The target is a Septum formation initiator family protein from Bifidobacterium: MTNDDTRLIQDVLDEKLAVKPSAHDIAVVQRQLGRFPRGMVAVGARCVCGNPLAVITRPLVDGRIPFPTTCYLTSPEAVKAVSKIEAAGGMTEYTRQVQEDDDVRLAYERAHRLYLAFRHELAERLGDSEEHIEGISAGGMPVRVKCLHALLGHSLVMGRGVNPIGDAVRDRITDEFDTNVCRCSVIVDDETEKEHRA

The starting antibody Fv, numbered sequentially along each chain: VH: EVQLVQSGAEVKKPGESLKISCKGSGYDFTLAWIGWVRQMPGKGLEWMGIIKPLFRDTRYSPSFQGQVTISADKSISTAYLQWSSLKASDTAMYYCARESTRGNIQYNFDYWGQGTLVTVSS VL: QSVLTQPPSVSGAPGQRVTISCTGSSSKVEEGAAIHWYQQLPGTAPKLLIYGNNNRPSGVPDRFSGSKSGTSASLAITGLQSEDEADYYCQSYLSKSGAYVFGGGTKLTVL

Predicted starting complex, target first:
């Protein structure tokens, strides 16, 4: 890992952990997932409307459940768009590119190392054990593409230039999902929440 | 530091071919989109197209589809804009520009080349 | 016919406030689409000035600000200085076609 890579991980975690998820954020994510987002410690990416699109999940959920998927995709629009690519054989296509193109392979291996380093730094800050998830990143990294949802989540949390497959998926789905064009179906009423807090 | 350095000014006649270049440095060239933007004399900015070198993904503006070729050579961190047969109406300043790679606010150009002036005249 | 419409010119005296509008075609520009702004000083390449409606890159003075309502955006410049004399372009992305579009540009003259 380079000094620039270490700085990137620190900067992203400093930014994302600086503000705890609000009650509004939790309500949006709960509606996006259809369940309470256990282990959520930060919003990882936001739409221009402010809605969470991906969350950061702690490595040890409820103090006991190892959870390797640190960058977790929550946007229903993104999930639906990505699932279409998966159903059309996209994971096989991307696995072939990772294995046959040296530039793609090296970029994907770096994405794997950055994922592990990101989760390790998060674990250190939270006091979580990474027992039983050591060396396991997400989405089939470093050699296979097994879950495009996980790879897109990584791209959204870290930004472009980290996960080459996540970035490619992100570029393919812009007519359905785009962080710069709000198409969120989930809306939670802020006016009611503001009144009760005041 | 991120830099985009373009090839020098060109003076051409109608019907000639031309390939101009944009060399990127200070970042991983293969992981970012490079766009090409035309500015005709006294006119505004026009997006021509964009390429991501890692997968050789290209997109063209409808106005430029079939009019130019955008390509890249990953081994020398260079993007290209190419005409097979220039017209006098191709006289313009041509910029390359990098799409922002950090954060989730995208589709903006955070670093620009210095421009390549192309003059096509008899 | 422009997807993004800007006034051709605006002017102001030193120290004054000016605004530059950018109005998106309702048929082509989605209401949620972000607007970005570029400054082009005479004889130079464009420079990113505002991104995502209202964010300033490092090095851009806080007298430059952006705002957006629906498909209509505004760049505001306060404390106008002679160095602000330039062309200003707004820009957006059309997600359905995958196209980047620039406004026609606005020439700012400092009187």
């Amino acid at each position: 890992m380079t000094n620039d890579d270490t700085r990137l991980i620190q900067d992203v975690l400093d930014e994302k952990l600086a503000v705890k998820p609000s009650a509004h954020d939790i309500a949006v994510v709960q509606r996006q997932l259809g369940r309470f987002p256990r282990g959520m410690v930060a919003v990882g990416a936001r739409c221009v409307c402010g809605n969470p699109l991906a969350v950061i999940t702690r490595p040890l959920v409820d103090g006991r459940i190892p959870f390797p998927t640190t960058c977790y995709l929550t946007s229903p629009e993104a999930v639906k768009a990505v699932s279409k690519i998966e159903a059309a054989g996209g994971m096989t296509e991307y696995t072939r590119q990772v294995q046959e193109d040296d530039d793609v392979r090296l970029a994907y291996e770096r994405a794997h190392r950055l994922y592990l380093a990101f989760r390790h730094e998060l674990a250190e800050r939270l006091g979580d054990s990474e027992e039983h998830i050591e060396g396991i990143s997400a989405g089939g990294m470093p050699v296979r593409v097994k879950c495009l949802h996980a790879l897109l989540g990584h791209s959204l949390v870290m930004g472009r230039g980290v996960n080459p497959i996540g970035d490619a998926v992100r570029d393919r789905i812009t007519d359905e999902f785009d962080t710069n064009v709000c198409r969120c179906s989930v809306i939670v009423d802020d006016e009611t929440e503001k009144e009760h807090r005041a | 530091e991120v830099q985009l350095v373009q090839s020098g000014a060109e003076v051409k006649k109608p019907g000639e071919s031309l390939k101009i270049s944009c060399k990127g440095s200070g970042y991983d060239f293969t992981l970012a989109w490079i766009g090409w933007v035309r500015q005709m004399p006294g006119k505004g900015l026009e997006w021509m197209g964009i390429i991501k070198p890692l997968f050789r993904d290209t997109r063209y503006s409808p106005s430029f589809q079939g009019q130019v070729t955008i390509s890249a050579d990953k081994s020398i961190s260079t993007a290209y804009l190419q005409w097979s047969s220039l017209k006098a109406s191709d006289t313009a300043m041509y910029y390359c520009a990098r799409e922002s790679t950090r954060g989730n606010i995208q589709y903006n150009f955070d670093y620009w080349g210095q421009g390549t002036l192309v003059t096509v005249s008899s | 016919q422009s997807v993004l419409t800007q006034p051709p010119s605006v002017s102001g005296a030193p120290g004054q406030r000016v605004t530059i509008s950018c109005t998106g075609s309702s048929s082509k520009v989605e209401e949620g689409a972000a607007i970005h702004w570029y400054q082009q000083l005479p004889g130079t390449a464009p420079k990113l000035l505002i991104y995502g409606n209202n964010n300033r890159p490092s090095g851009v003075p806080d007298r430059f600000s952006g705002s957006k309502s629906g498909t209509s955006a505004s760049l505001a410049i306060t404390g106008l200085q002679s160095e602000d004399e330039a062309d200003y372009y707004c820009q957006s992305y059309l997600s359905k076609s995958g196209a980047y579009v620039f406004g026609g540009g606005t020439k700012l003259t400092v009187l």

All structures and binding effects here are computed, not measured.

What is the expected binding outcome of heavy-chain L54R, which replaces a CDR-H2 leucine resting against target Asp103 and Val104?

Prediction: Probably greatly diminished binding. No reliable bound arrangement emerges, so contacts cannot explain the loss. This helical patch may suit a compact hydrophobic side chain despite its negative charge.

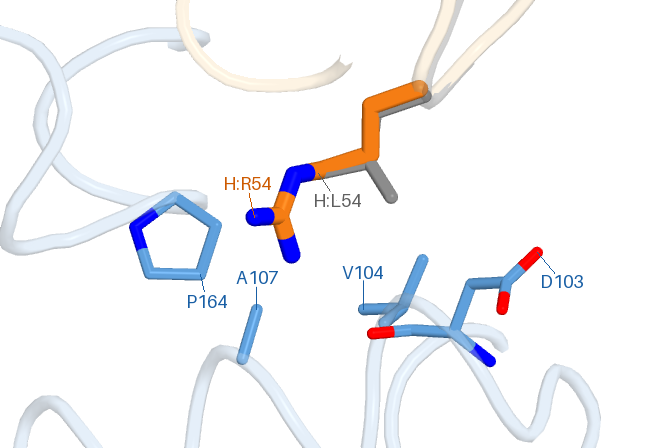
Heavy-chain L54R overlaid on the earlier pose near target Asp103 and Val104, with the old side chain gray, the new orange and target residues blue. The close-ups each come from a single predicted structure, whose polar contacts are dashed; the text counts only contacts that most of the models share.

Heavy-chain Asn104 in CDR-H3 hydrogen-bonds with target Leu156, Arg170 and Thr179. Is it true that N104L would impair recognition?

Prediction: True, and severely. The mutant cannot be placed on the target with confidence. Leucine is similar in size, so the missing polar amide is a plausible cause.

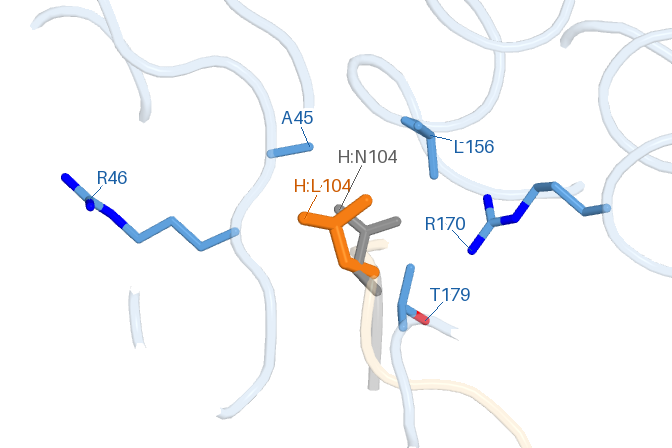
Heavy-chain N104L beside target Leu156, Arg170 and Thr179.

Is heavy-chain A32I worth making, given that this CDR-H1 alanine has no lasting target contact?

Prediction: Probably, yes; a large gain in binding is expected. Isoleucine reaches target Arg160, apparently filling space that alanine leaves empty. This mutant becomes the best design so far.

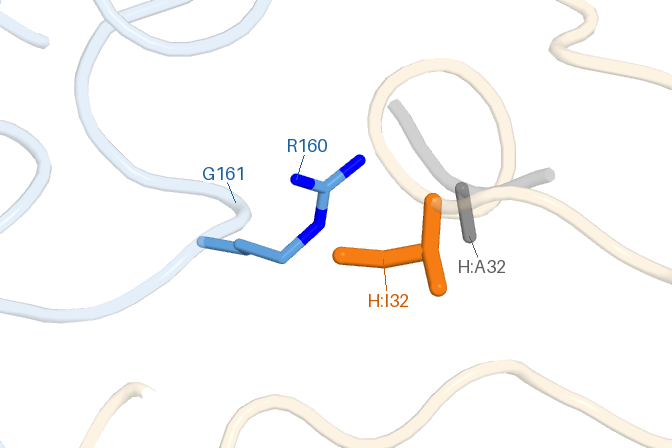
Heavy-chain A32I beside target Arg160 and Gly161.

Heavy-chain Ile32 now touches target Arg160, while light-chain Ala34 shares a backbone hydrogen bond with target Asn180. Do heavy-chain I32W and light-chain A34E together undermine the best design so far?

Prediction: Yes, they undermine it. Trp32 finds no stable contact, Glu34 only grazes Asn180, and CDR-H3 loses backbone hydrogen bonds to target Thr179 and Asn180. Either larger residue could be displacing the loops, and neither is kept.

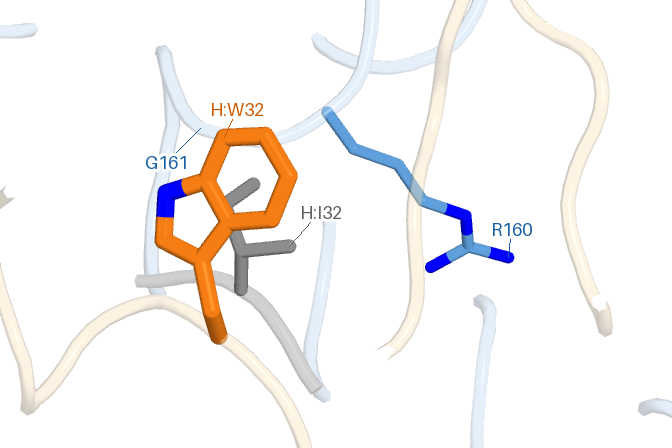
Heavy-chain I32W beside target Arg160 and Gly161.

Would heavy-chain I32Y alone keep, gain or lose binding by replacing the isoleucine that lies against target Arg160?

Prediction: It is likely to lose binding. Tyrosine settles against target Gly161 instead. An aromatic ring seems a poorer fit beside Arg160 than a branched aliphatic group, so Ile32 stays.

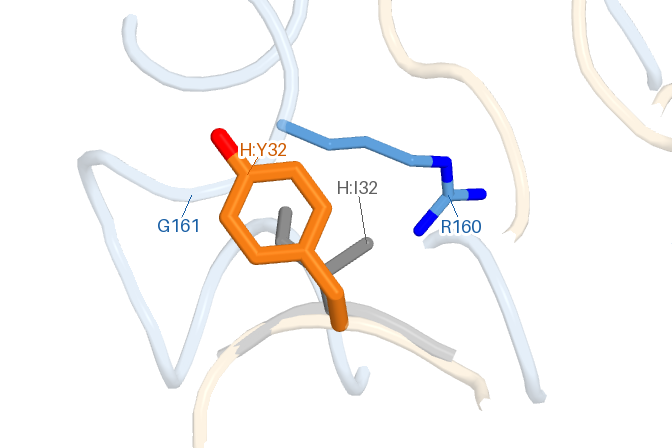
Heavy-chain I32Y beside target Arg160 and Gly161.

Heavy-chain Ile105 only brushes target Val48, Thr179 and Asn180. What outcome is expected from I105V?

Prediction: Probably unchanged binding. Valine sits against Val48, and the extra carbon of isoleucine appears dispensable. The mutation is not carried forward.

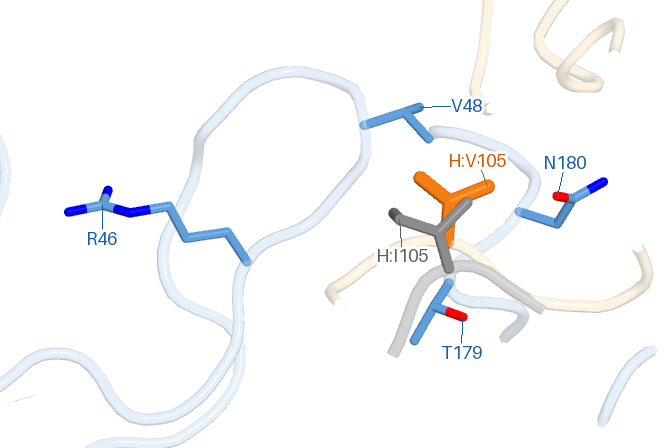
Heavy-chain I105V near target Val48, Thr179 and Asn180.

Heavy-chain Ile32 contacts target Arg160, and light-chain Lys96 lies near the similarly charged target Arg183. Heavy-chain I32R with light-chain K96Y would impair recognition: true?

Prediction: True, recognition would be impaired. Neither new residue holds a target contact. Losing the isoleucine packing and putting a positive charge near Arg160 may outweigh any relief of repulsion at Arg183, although the two effects are not separated.

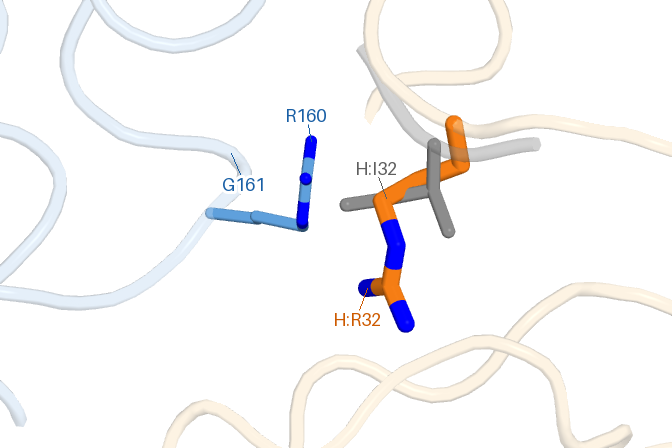
Heavy-chain I32R beside target Arg160 and Gly161.

Heavy-chain Trp33 lies against target Asp171 and hydrogen-bonds to it. Is W33R worthwhile?

Prediction: Probably not; binding is expected to fall sharply. Arginine forms a salt bridge with Asp171 but also approaches target Arg160. The new ion pair probably cannot repay that repulsion and the loss of the broad indole surface.

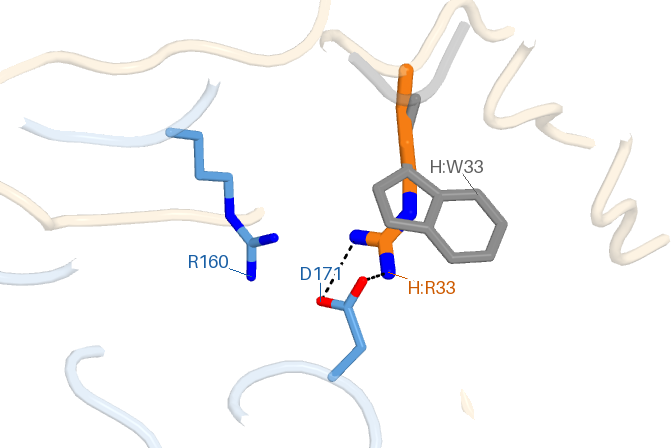
Heavy-chain W33R with target Arg160 and Asp171.

Heavy-chain Leu31 rests on target Gly161, whereas heavy-chain Ile105 makes only glancing contacts. Does combining L31F and I105G undermine the best design so far?

Prediction: Yes, badly. There is no dependable model of the complex to inspect. Phenylalanine might crowd the target loop, or glycine might make CDR-H3 too flexible, but neither can be singled out.

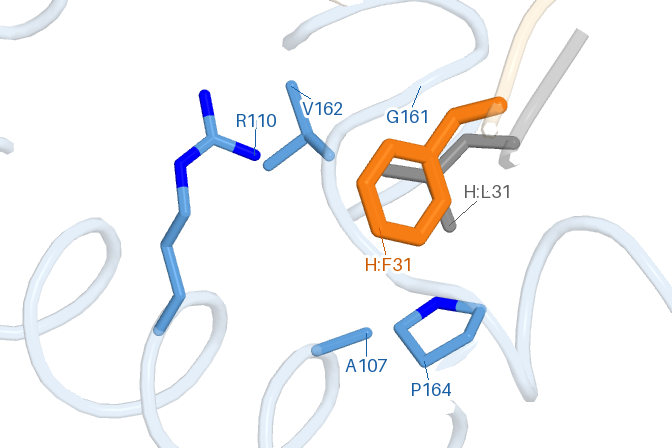
Heavy-chain L31F near target Ala107, Gly161 and Pro164.

Is heavy-chain T101D expected to keep, gain or lose binding, given that this threonine touches target Arg160?

Prediction: Likely to lose binding. Aspartate still touches Arg160 but forms no salt bridge, while heavy-chain Tyr107 gains a hydrogen bond to target Asp178. These contacts do not explain the decline; partly burying an unpaired charge is one possibility.

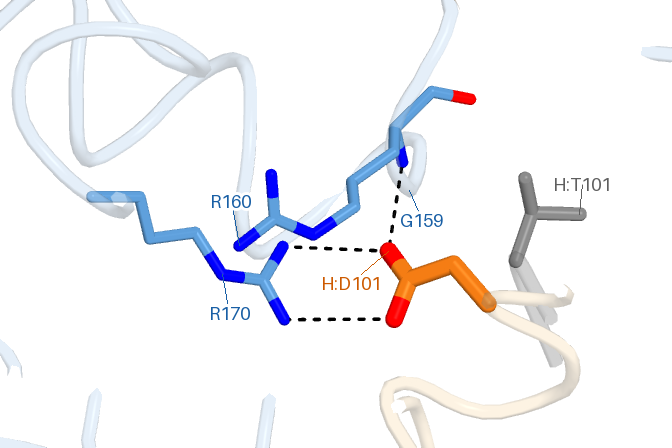
Heavy-chain T101D near target Gly159, Arg160 and Arg170.

In the best design so far, heavy-chain Asn104 makes a backbone hydrogen bond to target Thr179. What should N104K do to binding?

Prediction: Probably diminish it greatly. Lysine keeps that bond and reaches target Arg46, but heavy-chain Gln106 and light-chain Ala34 both lose their hydrogen bonds to target Asn180. Salt bridges gained elsewhere do not compensate. Taken with N104L, this suggests a site that needs a side chain both short and polar.

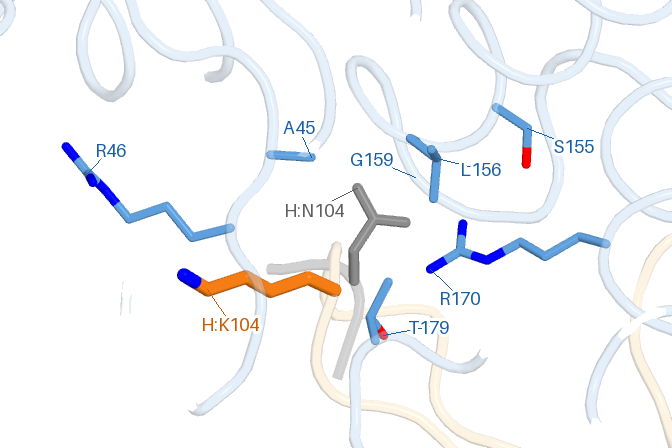
Heavy-chain N104K among target Arg46, Leu156, Arg170 and Thr179.

Heavy-chain Ile105 skims the target around Val48, and light-chain Gly52 has no regular partner. Is it true that heavy-chain I105Y plus light-chain G52A would impair recognition?

Prediction: Not true; recognition stays about steady. Tyr105 leans on Val48 and Ala52 grazes it, while light-chain Ser95 loses its hydrogen bond to target Arg183. Position 105 seems tolerant of added bulk, but the pair is not adopted.

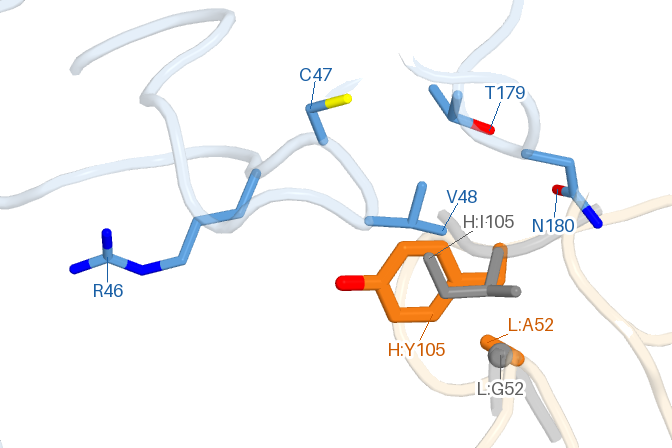
Heavy-chain I105Y and light-chain G52A near target Val48 and Asn180.

Would heavy-chain L31H be worth trying by itself, replacing the leucine against target Gly161?

Prediction: Probably not; a steep drop in binding is expected. No trustworthy pose is available to show why. This mutant does isolate position 31, suggesting that leucine's aliphatic shape suits the spot better than a ring.

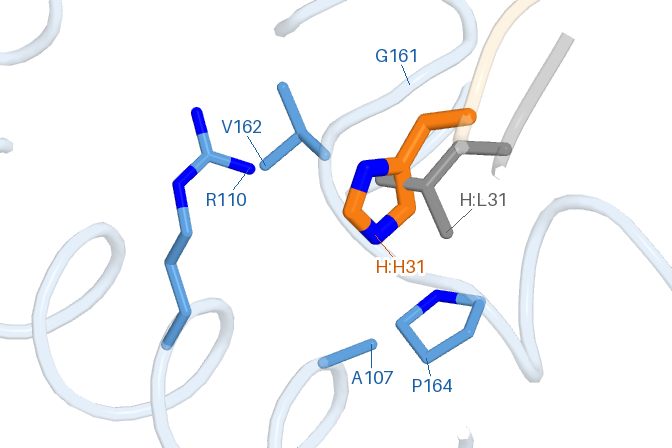
Heavy-chain L31H near target Ala107, Gly161 and Pro164.

Heavy-chain Thr30 makes no consistent target contact. Does T30I undermine what the best design so far does well?

Prediction: No, it builds on it. Isoleucine meets target Asp103, and heavy-chain Asp28 gains a salt bridge with target Arg110. The added packing may help seat CDR-H1 along this helix. T30I joins A32I in the best design so far.

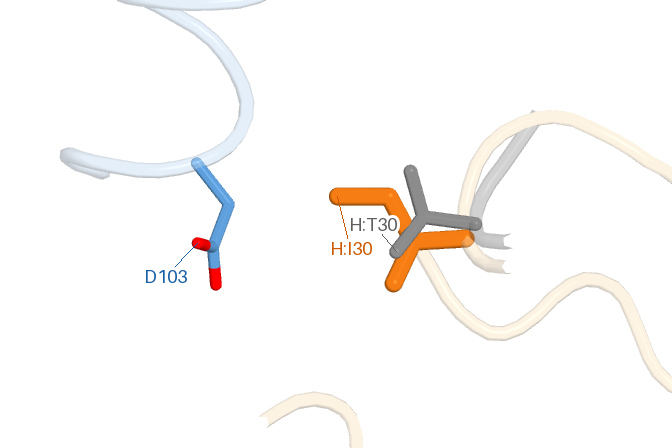
Heavy-chain T30I beside target Asp103.

Light-chain Ala34 touches target Asn180 and bonds to its backbone, while light-chain Gly98 has no stable contact. Would A34M with G98K keep, gain or lose binding?

Prediction: Likely to gain binding. Met34 trades Asn180 for packing against target Val48, and Lys98 forms a salt bridge with target Asp175. CDR-H3 adds hydrogen bonds to target Asp178 and Asn180, although some contacts lapse, including that of heavy-chain Ile32 with target Arg160. Either mutation could drive the gain, and both are carried forward.

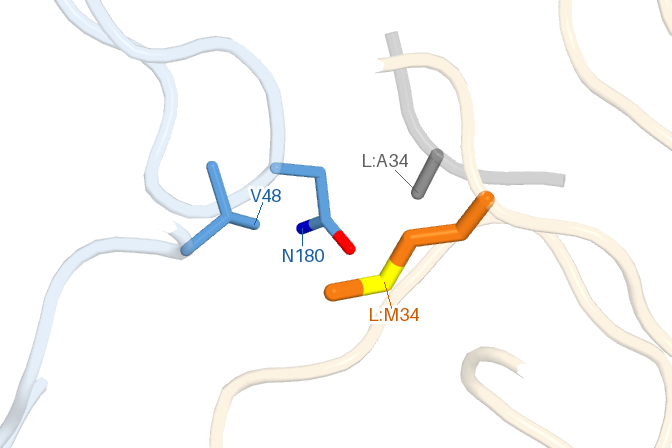
Light-chain A34M with target Val48 and Asn180.

Heavy-chain Ile105 now just brushes target Asn180; heavy-chain Tyr107 lies against target Asp178 and Asn180, hydrogen-bonding to the former. What is the expected outcome of I105V with Y107F?

Prediction: Probably unchanged binding. Val105 has no lasting contact, and Phe107 keeps the packing without the hydrogen bond. The hydroxyl appears dispensable, though contacts gained elsewhere may mask a cost. Neither mutation is retained.

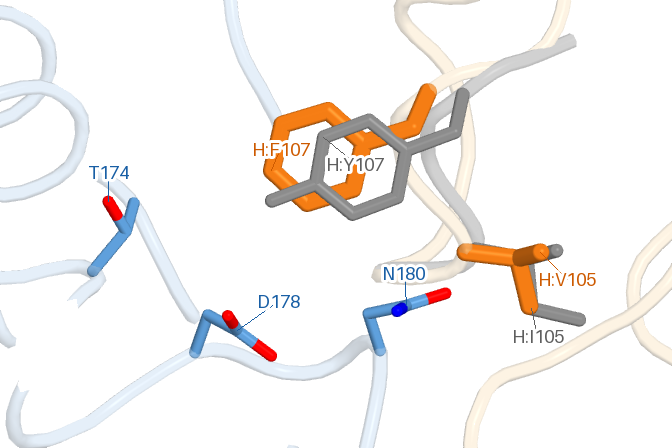
Heavy-chain Y107F and I105V near target Thr174, Asp178 and Asn180.

The best design overall, predicted to bind far better than the start, carries heavy-chain T30I and A32I with light-chain A34M and G98K: VH: EVQLVQSGAEVKKPGESLKISCKGSGYDFILIWIGWVRQMPGKGLEWMGIIKPLFRDTRYSPSFQGQVTISADKSISTAYLQWSSLKASDTAMYYCARESTRGNIQYNFDYWGQGTLVTVSS VL: QSVLTQPPSVSGAPGQRVTISCTGSSSKVEEGAMIHWYQQLPGTAPKLLIYGNNNRPSGVPDRFSGSKSGTSASLAITGLQSEDEADYYCQSYLSKSKAYVFGGGTKLTVL

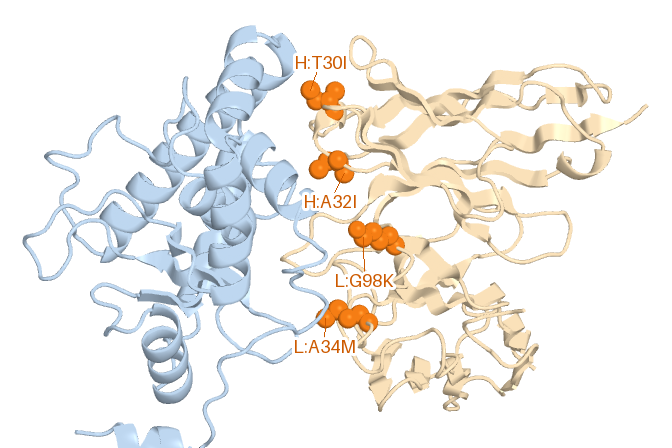
The final complex, with the target pale blue, the binder pale orange and side chains that differ from the start as orange spheres.

The predictions favor an interface carried mainly by the heavy chain. Its positions 30, 31 and 54 suit aliphatic side chains, which meet target Asp103, Val104 and Gly161, with heavy-chain Phe55 alongside. Isoleucine is the best residue tried at heavy-chain position 32, even though its contact with target Arg160 does not persist. Heavy-chain Trp33 and Lys52 hold target Asp171, and the short, polar heavy-chain Asn104 bonds with target Leu156, Arg170, Thr179 and Asn180. In the light chain, hydrophobic Met34 and positive Lys98 are favored as a pair, facing target Val48 and Asp175.

Heavy-chain position 105 appears to accept valine or tyrosine, and 107 either tyrosine or phenylalanine. Elsewhere in that chain, the predictions discourage rings at 31 and 32, leucine or lysine at 104, and new charges at 32, 33, 54 or 101, even where an opposite charge on the target lies close by.